A tryptophan on a helix of the target, with arginines nearby, marks the site where this 88-residue minibinder sits. The target is TagF, a type VI secretion system-associated protein from Paracoccaceae. All structures and binding outcomes here are computed, and none has been tested experimentally.

Target sequence: MAGFFGKLPSTGDFVTRGLSPAFRAAWDGWITRHVAGRLGAGPEGGLRVRLRSGGRVAGGVVLPGRDRIGRSFPLSLLLVADGLPGPDGLDPWCEAARAAAAVHPEPDALWQALSDIPVPEGDAAAAAPLLLWTGKASAACDPRDPAEALGRLLGTG

Starting binder: MSREERLRRARRLLRLVYRARRAYRRGEVDDEEIREILLRLSGYLDDPVARERFDDFIERRNYVGAINALEGFAAGIMFEEAMGKSLQ

Backbone model:
Amino acid sequence: MAGFFGKLPSTGDFVTRGLSPAFRAAWDGWITRHVAGRLGAGPEGGLRVRLRSGGRVAGGVVLPGRDRIGRSFPLSLLLVADGLPGPDGLDPWCEAARAAAAVHPEPDALWQALSDIPVPEGDAAAAAPLLLWTGKASAACDPRDPAEALGRLLGTG
Amino acid sequence: MSREERLRRARRLLRLVYRARRAYRRGEVDDEEIREILLRLSGYLDDPVARERFDDFIERRNYVGAINALEGFAAGIMFEEAMGKSLQ
Repeated sequence: MAGFFGKLPSTGDFVTRGLSPAFRAAWDGWITRHVAGRLGAGPEGGLRVRLRSGGRVAGGVVLPGRDRIGRSFPLSLLLVADGLPGPDGLDPWCEAARAAAAVHPEPDALWQALSDIPVPEGDAAAAAPLLLWTGKASAACDPRDPAEALGRLLGTG
Repeated sequence: MSREERLRRARRLLRLVYRARRAYRRGEVDDEEIREILLRLSGYLDDPVARERFDDFIERRNYVGAINALEGFAAGIMFEEAMGKSLQ
């Protein structure tokens, strides 16, 4: 199931679609603590993510975001499913999601566009509960202490 | 502060936030009362980014936003702990 959370140019504050309230709250907290202050303009292609928690898998892309007033907060475009492939399988979805976000500034249109992207099949084994990657590098890291990995992926570390 | 202590504090904060949201939604507390409750609960925030977001919502008198900021802080800690346990 596709969803998103963050800031879009058409809205005055945070917006979400397609994510459970519990997942949205947890993701908001994690992004706020670890990503929001480090993302800046973001890597080309966005910061890509795959994670496992309990029996669920989430994967997608995190982009810079701004609301109607220009306040910054990352826009996360995510799939949540029982299984998802690794980076090679997720990258096409991430590219389509980025394209959708670039042309759909309003929440319902963006959500429909994300929902229309074919969901990649697969359940790749993961070495860690959190995998982050860009076009140039990847890092599996402890989600409780991601600073070193984020520093490498988002800047010169 | 130990990882276990952080998790314990996060669970407590989440319970208190849910109670505060419910009271505010039901009209059992007004805007001045919820503001005071949230300012006290903000003592749990030990992260500068989370603090700054919370303070901005308070300044704008957006108490639902402030409640969501506290919820996110607590839920995020519980979330990363749950993911991190799968490393074992």

Each round mutates the best design so far and is compared with it.

Would the binder mutations Arg53 to Glu, Glu80 to Asp, Lys85 to Arg and Leu87 to Gly be worth keeping? On the target, Asp28, Phe14 and Thr32 hold the binder's Arg53, while Trp30, Arg33 and His34 engage its Glu80. Lys85 grazes target Arg144, and Leu87 rests on target Pro129 and Asp142.

No, predicted binding declines sharply, and no reliable bound arrangement emerges. Reversing the charge opposite Asp28 is a plausible cause, though the four effects cannot be separated.

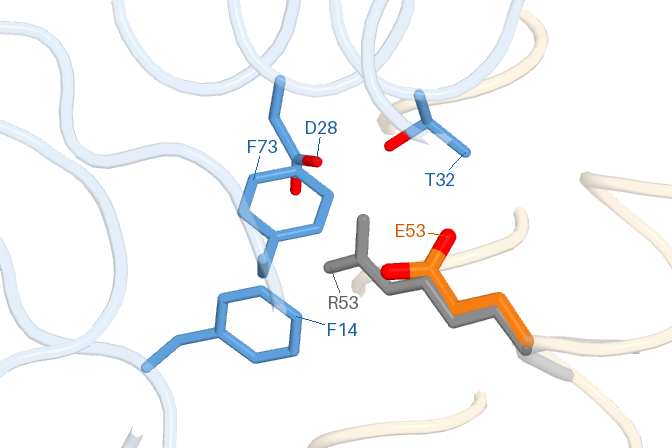
Arg53 to Glu, overlaid on the earlier pose, with the old side chain gray, the new one orange and target Phe14, Asp28, Thr32 and Phe73 blue. Each close-up shows one of several predicted models, with close polar atoms joined by dashes; the description keeps to bonds found in a majority of the models.

Would passing over Ile77 to Val mean missing a better binder? Ile77, in the binder's fourth helix, only brushes target Arg33.

No, modelled binding declines. Valine brushes Arg33 too, so the contacts do not explain the loss.

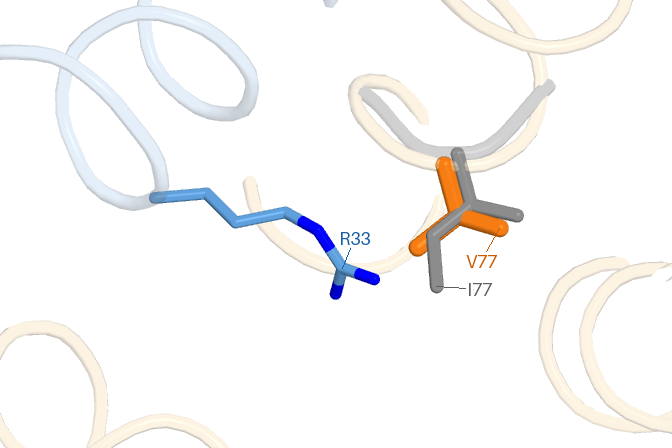
Ile77 to Val beside target Arg33.

Is binding gained or reduced with Val49 to Thr, Ala50 to Tyr, Met83 to Tyr and Gly84 to Trp? The first two lie in the third helix by target Thr32. In the fourth, Met83 leans on target Leu51 and Pro143, and Gly84 makes a backbone hydrogen bond with target Arg144.

Greatly reduced, by prediction. Thr49 stays on Thr32, both tyrosines add hydrogen bonds, and Trp84 meets target Asp142 and Arg144. Yet binder Phe79 loses target Phe23 and Trp27, suggesting that the added bulk unseats its helix.

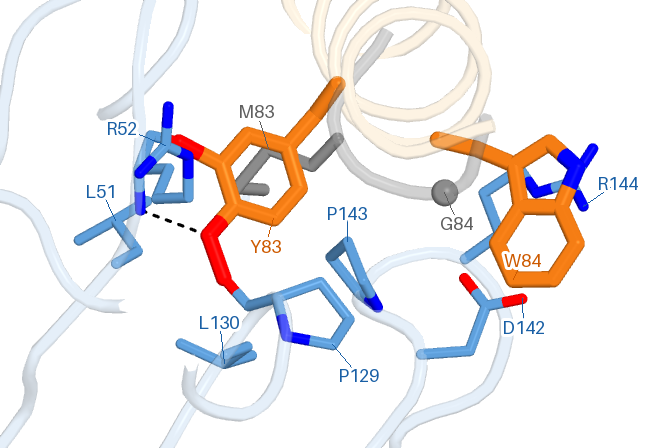
Met83 to Tyr and Gly84 to Trp near target Leu51, Arg52, Pro129, Pro143 and Arg144.

Would Glu81 to Asp compromise the binder's hold? Glu81, in the fourth helix, lies against target Arg144 and forms a salt bridge with it.

Unlikely; the hold is expected to tighten, and Asp81 is carried forward. The shorter side chain keeps its charge but hardly reaches Arg144, so the contacts leave the gain unexplained.

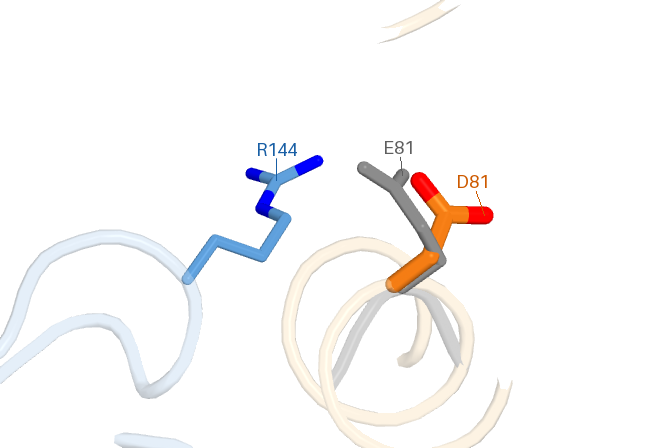
Glu81 to Asp beside target Arg144.

If Asp81 to Leu were adopted, replacing that acid at the fringe of target Arg144, would it be worth keeping?

No, computed binding falls steeply. Leucine settles against Arg144, but binder Phe79 loses target Phe23 and binder Glu80 slips off target Trp30. Both acids outperform leucine here, so negative charge probably suits the arginine's surroundings.

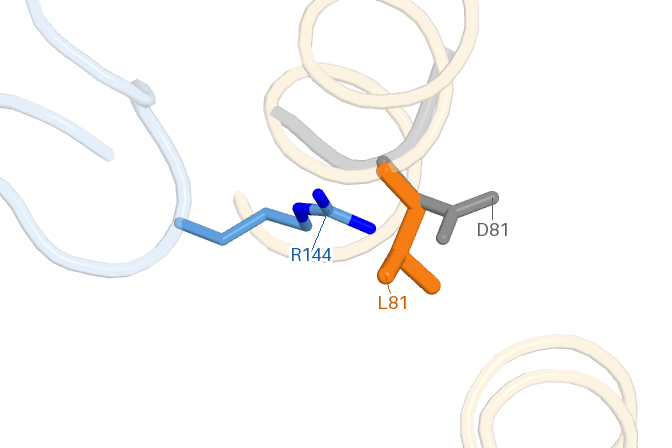
Asp81 to Leu beside target Arg144.

Would we miss a better binder by skipping Glu71 to Asp, Gly72 to Glu, Ile77 to Lys and Glu80 to Gln? Along the fourth helix, Glu71 touches target Ala25, Gly72 skims target Ala25 and Gly29, and Ile77 and Glu80 both meet target Arg33.

No, predicted binding is far weaker, and the binder's placement becomes uncertain. Adding a positive charge by Arg33 while removing a negative one may be responsible, as may crowding at position 72.

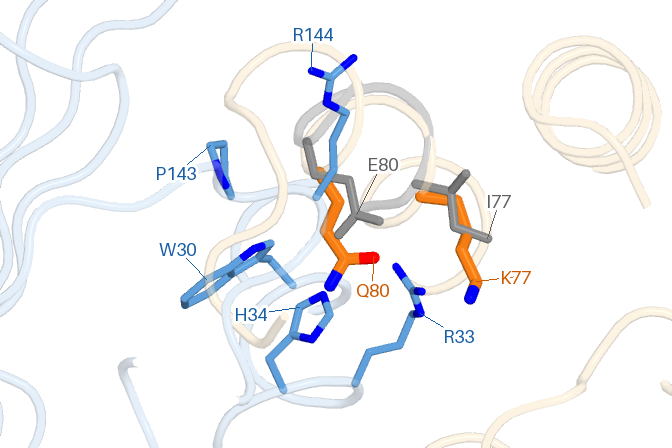
Glu80 to Gln and Ile77 to Lys, overlaid on the earlier pose, with target Trp30, Arg33 and His34.

Does Glu80 to Asp alone raise or lower binding? Glu80 nestles against target Trp30, Pro143 and Arg144, with a salt bridge to Arg33 and a hydrogen bond to His34.

It lowers modelled binding greatly. Aspartate keeps the same partners but hydrogen-bonds to Trp30 instead of packing against it, and binder Gly76 gains a backbone hydrogen bond with Arg33. A charge held closer to the helix may be costlier to bury.

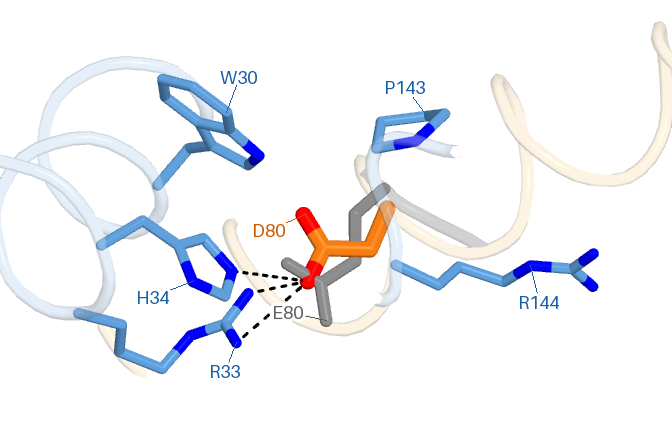
Glu80 to Asp among target Trp30, Arg33, His34, Pro143 and Arg144.

Is Gly84 to Ala likely to loosen the hold? Glycine offers only its backbone hydrogen bond with target Arg144.

No, the predicted hold tightens, and Ala84 joins Asp81 in the best design so far. Its methyl group fits against target Pro143 and Arg144, and Asp81 now forms a salt bridge with Arg144. Alanine probably fills a small gap while steadying the helix.

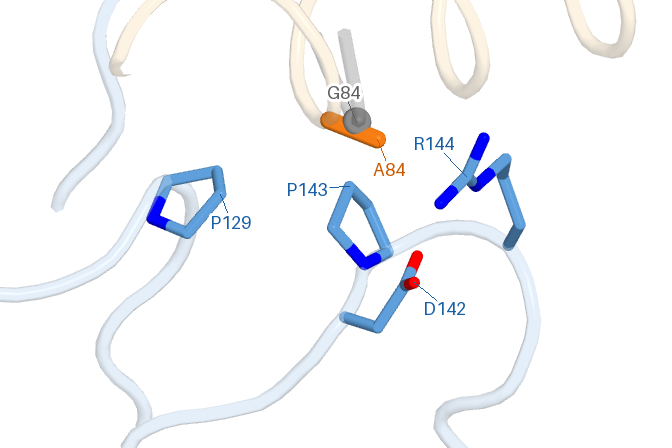
Gly84 to Ala near target Pro129, Asp142, Pro143 and Arg144.

Would Ala84 to Asp, exchanging the methyl on target Pro143 and Arg144 for an acid, be worth adopting?

No, expected binding drops a long way. Aspartate pairs with Arg144 but leaves Pro143 and approaches target Asp142, which loses a salt bridge to binder Arg3. Repulsion between the acids likely outweighs the new pairing.

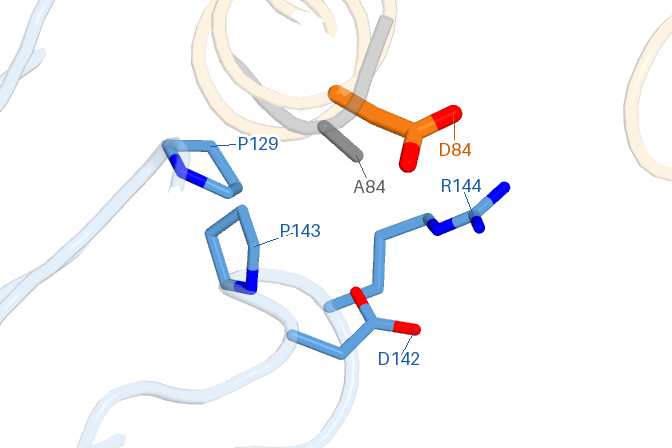
Ala84 to Asp near target Asp142, Pro143 and Arg144.

Would leaving out Met83 to Ala cost us a better binder? The methionine reaches target Leu51 and Pro143.

No, it is predicted to bind about the same, so Met83 stays. Alanine touches target Ser53 instead, and binder Phe57 loses target Asp13. The long side chain appears dispensable.

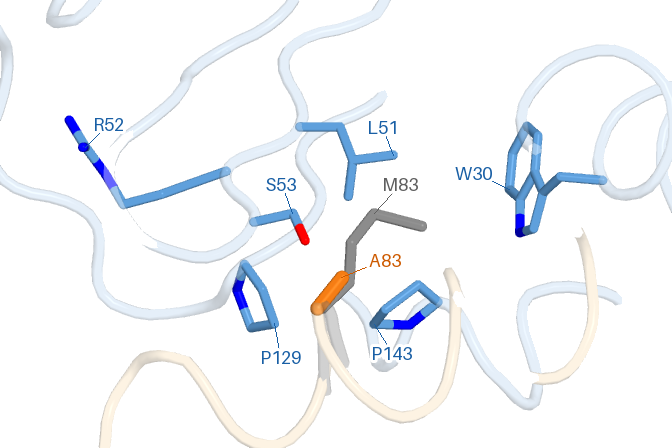
Met83 to Ala near target Leu51, Ser53 and Pro143.

Is binding gained or reduced with Ala75 to Gly? This fourth-helix alanine sits against target Ala25 and Ala26.

Heavily reduced, in the model. Glycine scarcely reaches Ala26, and distant contacts with target Asp13, Arg33 and Arg71 are lost. The methyl probably both seats the helix and stiffens it.

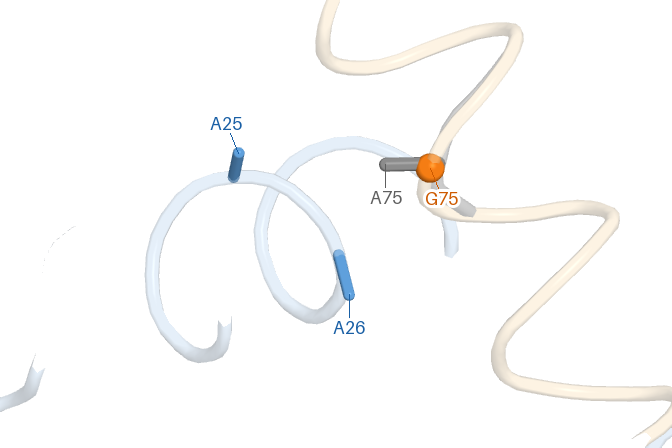
Ala75 to Gly opposite target Ala25 and Ala26.

Would Val49 to Ile, Gly72 to Ala, Met78 to Ile and Glu80 to Ala weaken the hold? Val49 touches target Thr32, Gly72 skims target Ala25 and Gly29, and Met78 has no lasting partner. Glu80 has its network around target Trp30, Arg33 and His34.

Unlikely; the computed hold tightens, and all four are kept. Ile49 extends to target Ala36, Ala72 meets target Asp28, Ala80 retains target Pro143 and Arg144, and Ile78 stays unengaged. Binder Asp46 now pairs with Arg33. Closer nonpolar packing and one less charge to bury may help, but no single mutation can be credited.

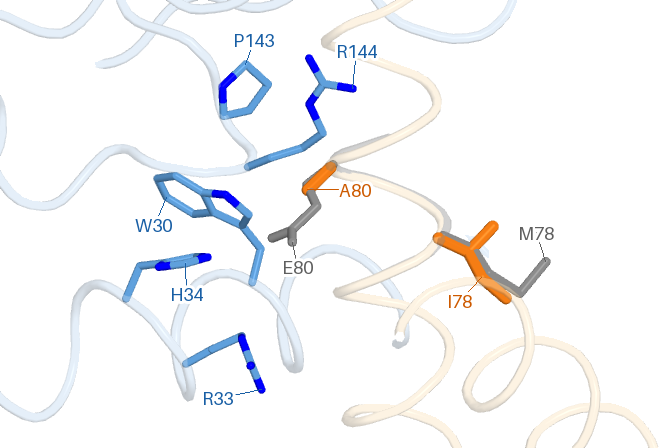
Glu80 to Ala and Met78 to Ile, with target Trp30, Arg33, His34, Pro143 and Arg144.

Are Ile49 to Asn, Ala72 to Leu, Phe73 to Tyr and Leu87 to Phe worth keeping? Ile49 covers target Thr32 and Ala36, Ala72 touches target Asp28, and binder Phe73 grazes target Gly29 and Arg33. Leu87, in the binder's tail, lies on target Ala128 and Pro129.

No, predicted binding declines. Asn49 bonds to the Thr32 backbone but gives up Ala36, Leu72 adds Gly29, Tyr73 grazes Arg33, and Phe87 spreads over target Ala126 to Pro129. Binder Phe57 and Glu71 lose target Phe14 and Ala25 respectively, perhaps because larger side chains shift the fit.

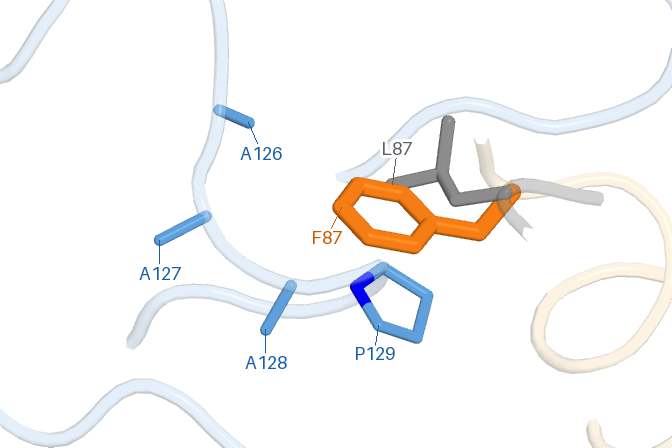
Leu87 to Phe along target Ala126, Ala127, Ala128 and Pro129.

Would setting aside Ser86 to Phe mean overlooking a better binder? The serine, ending the fourth helix, makes only glancing contact with target Arg52.

No, modelled binding is about the same, and Ser86 remains. The ring lies against Arg52, but a contact at the rim apparently adds little.

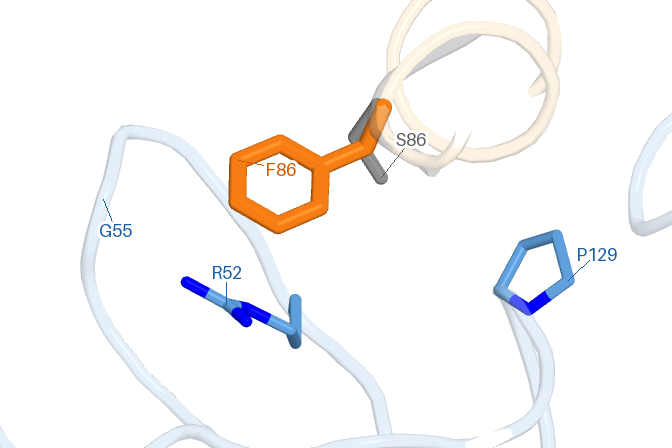
Ser86 to Phe near target Arg52, Gly55 and Pro129.

Does binding rise or fall with the binder's Glu33 to Thr, Ala72 to Gly, Met83 to Phe and Ala84 to Gly? Glu33, in the second helix, has no consistent target partner. Ala72 meets target Asp28, Met83 target Leu51 and Pro143, and Ala84 target Pro143 and Arg144.

It is predicted to fall sharply. Thr33 stays unengaged, and both glycines make only faint contact. Phe83 touches more of the target, but binder Phe79 loses target Phe23, Trp27 and Trp30. This echoes the round containing Tyr83, hinting that a ring here displaces Phe79, though the missing methyls may matter too.

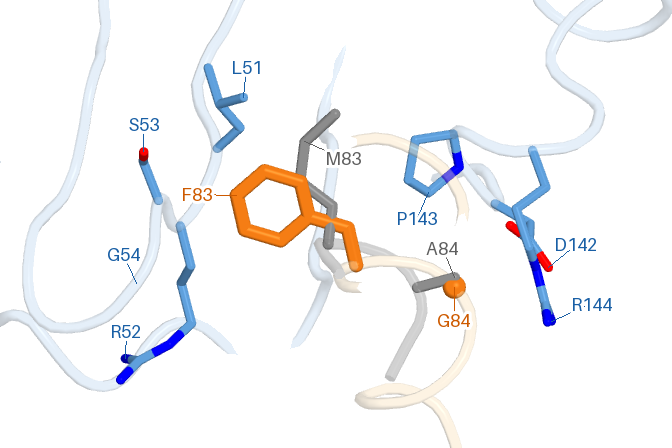
Met83 to Phe and Ala84 to Gly near target Leu51, Arg52, Ser53, Pro143 and Arg144.

Would Asp47 to Gln compromise the hold? This binder loop residue lightly brushes target Thr32 and Arg33.

Unlikely; the expected hold hardly changes, and Asp47 is retained. Glutamine rests on Arg33, a contact that may be too exposed to matter.

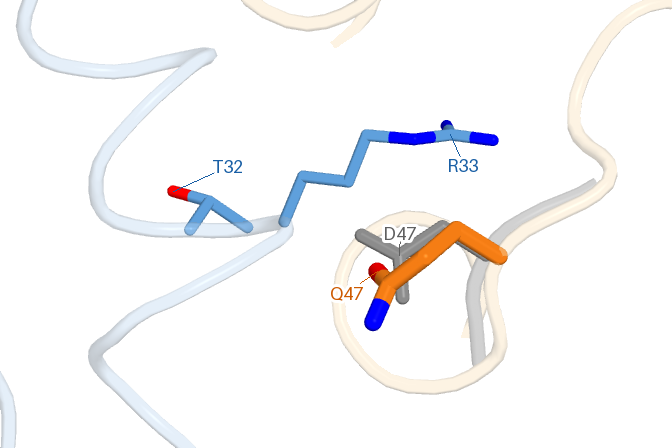
Asp47 to Gln beside target Thr32 and Arg33.

If Ile77 to Asp were adopted, where the isoleucine now leans on target Arg33, would it be worth keeping?

Not especially; predicted binding barely moves, so Ile77 stays. Aspartate forms a salt bridge with Arg33, and binder Met83 gains target Trp30. The pairing may only repay the lost packing and the cost of shedding water.

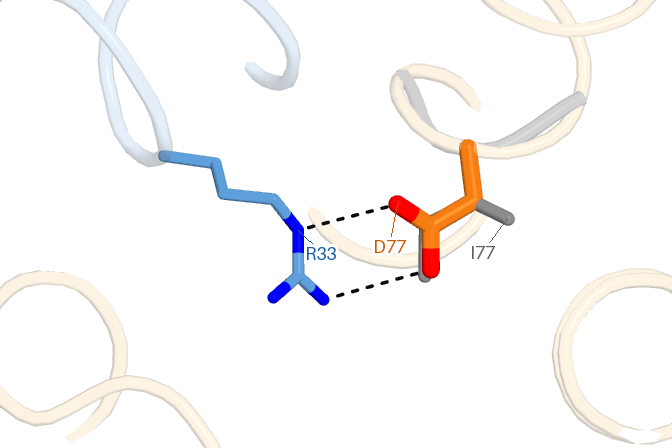
Ile77 to Asp beside target Arg33.

Would omitting Arg53 to Phe, Asn62 to Ser, Glu71 to Ala and Ala75 to Thr mean missing a better binder? Arg53 engages target Phe14, Asp28 and Thr32, and Asn62, in a loop, grazes target Asp13. Glu71 and Ala75 share target Ala25, with Ala75 also on target Ala26.

No, computed binding is far poorer, with no dependable docking position. Losing the Asp28 salt bridge or crowding position 75 could explain it, but neither is tested alone.

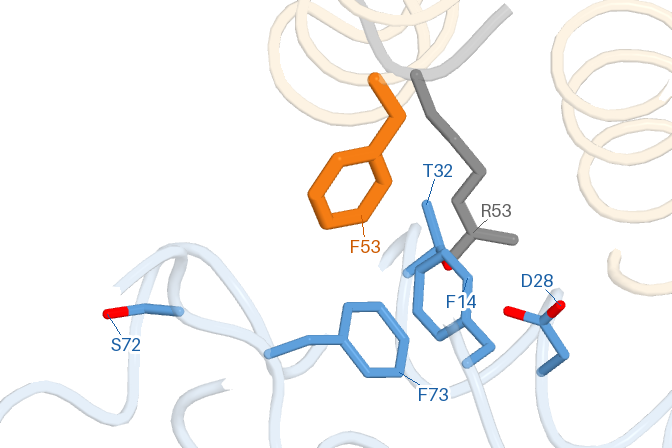
Arg53 to Phe, overlaid on the earlier pose, with target Phe14, Asp28 and Thr32.

The best design overall carries Val49 to Ile, Gly72 to Ala, Met78 to Ile, Glu80 to Ala, Glu81 to Asp and Gly84 to Ala. It is predicted to bind far better than the start, with a confidently modelled interface.

Final binder: MSREERLRRARRLLRLVYRARRAYRRGEVDDEEIREILLRLSGYLDDPIARERFDDFIERRNYVGAINALEAFAAGIIFADAMAKSLQ

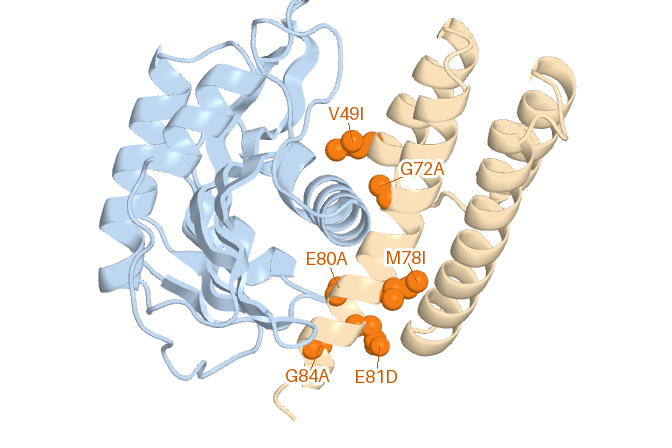
The final complex, with the target pale blue, the binder pale orange and side chains that differ from the start as orange spheres.

For this target, the predictions favor a closely seated fourth helix that places binder Phe79 among target Phe23, Ala26, Trp27, Trp30 and Leu51. Small nonpolar side chains suit the positions around it. Single mutations support alanine at binder positions 75 and 84, while Ala72, Ala80 and the third helix's Ile49 are supported only as part of a group. Position 83 accepts methionine or alanine.

They also favor acids facing the target's arginines, most clearly binder Asp81 by Arg144. The modelled interface further pairs binder Asp46 with target Arg33, Asp56 with target Arg71, Arg53 with target Asp28 and Arg60 with target Asp13, though none of these is probed alone.

On the binder, the predictions argue against glycine at 75, valine at 77, aspartate at 80 or 84 and leucine at 81. Less directly, they discourage replacing Arg53 or putting an aromatic ring at 83. Every variant that pulls Phe79 from some of its partners is predicted to bind far worse, whatever new contacts it makes.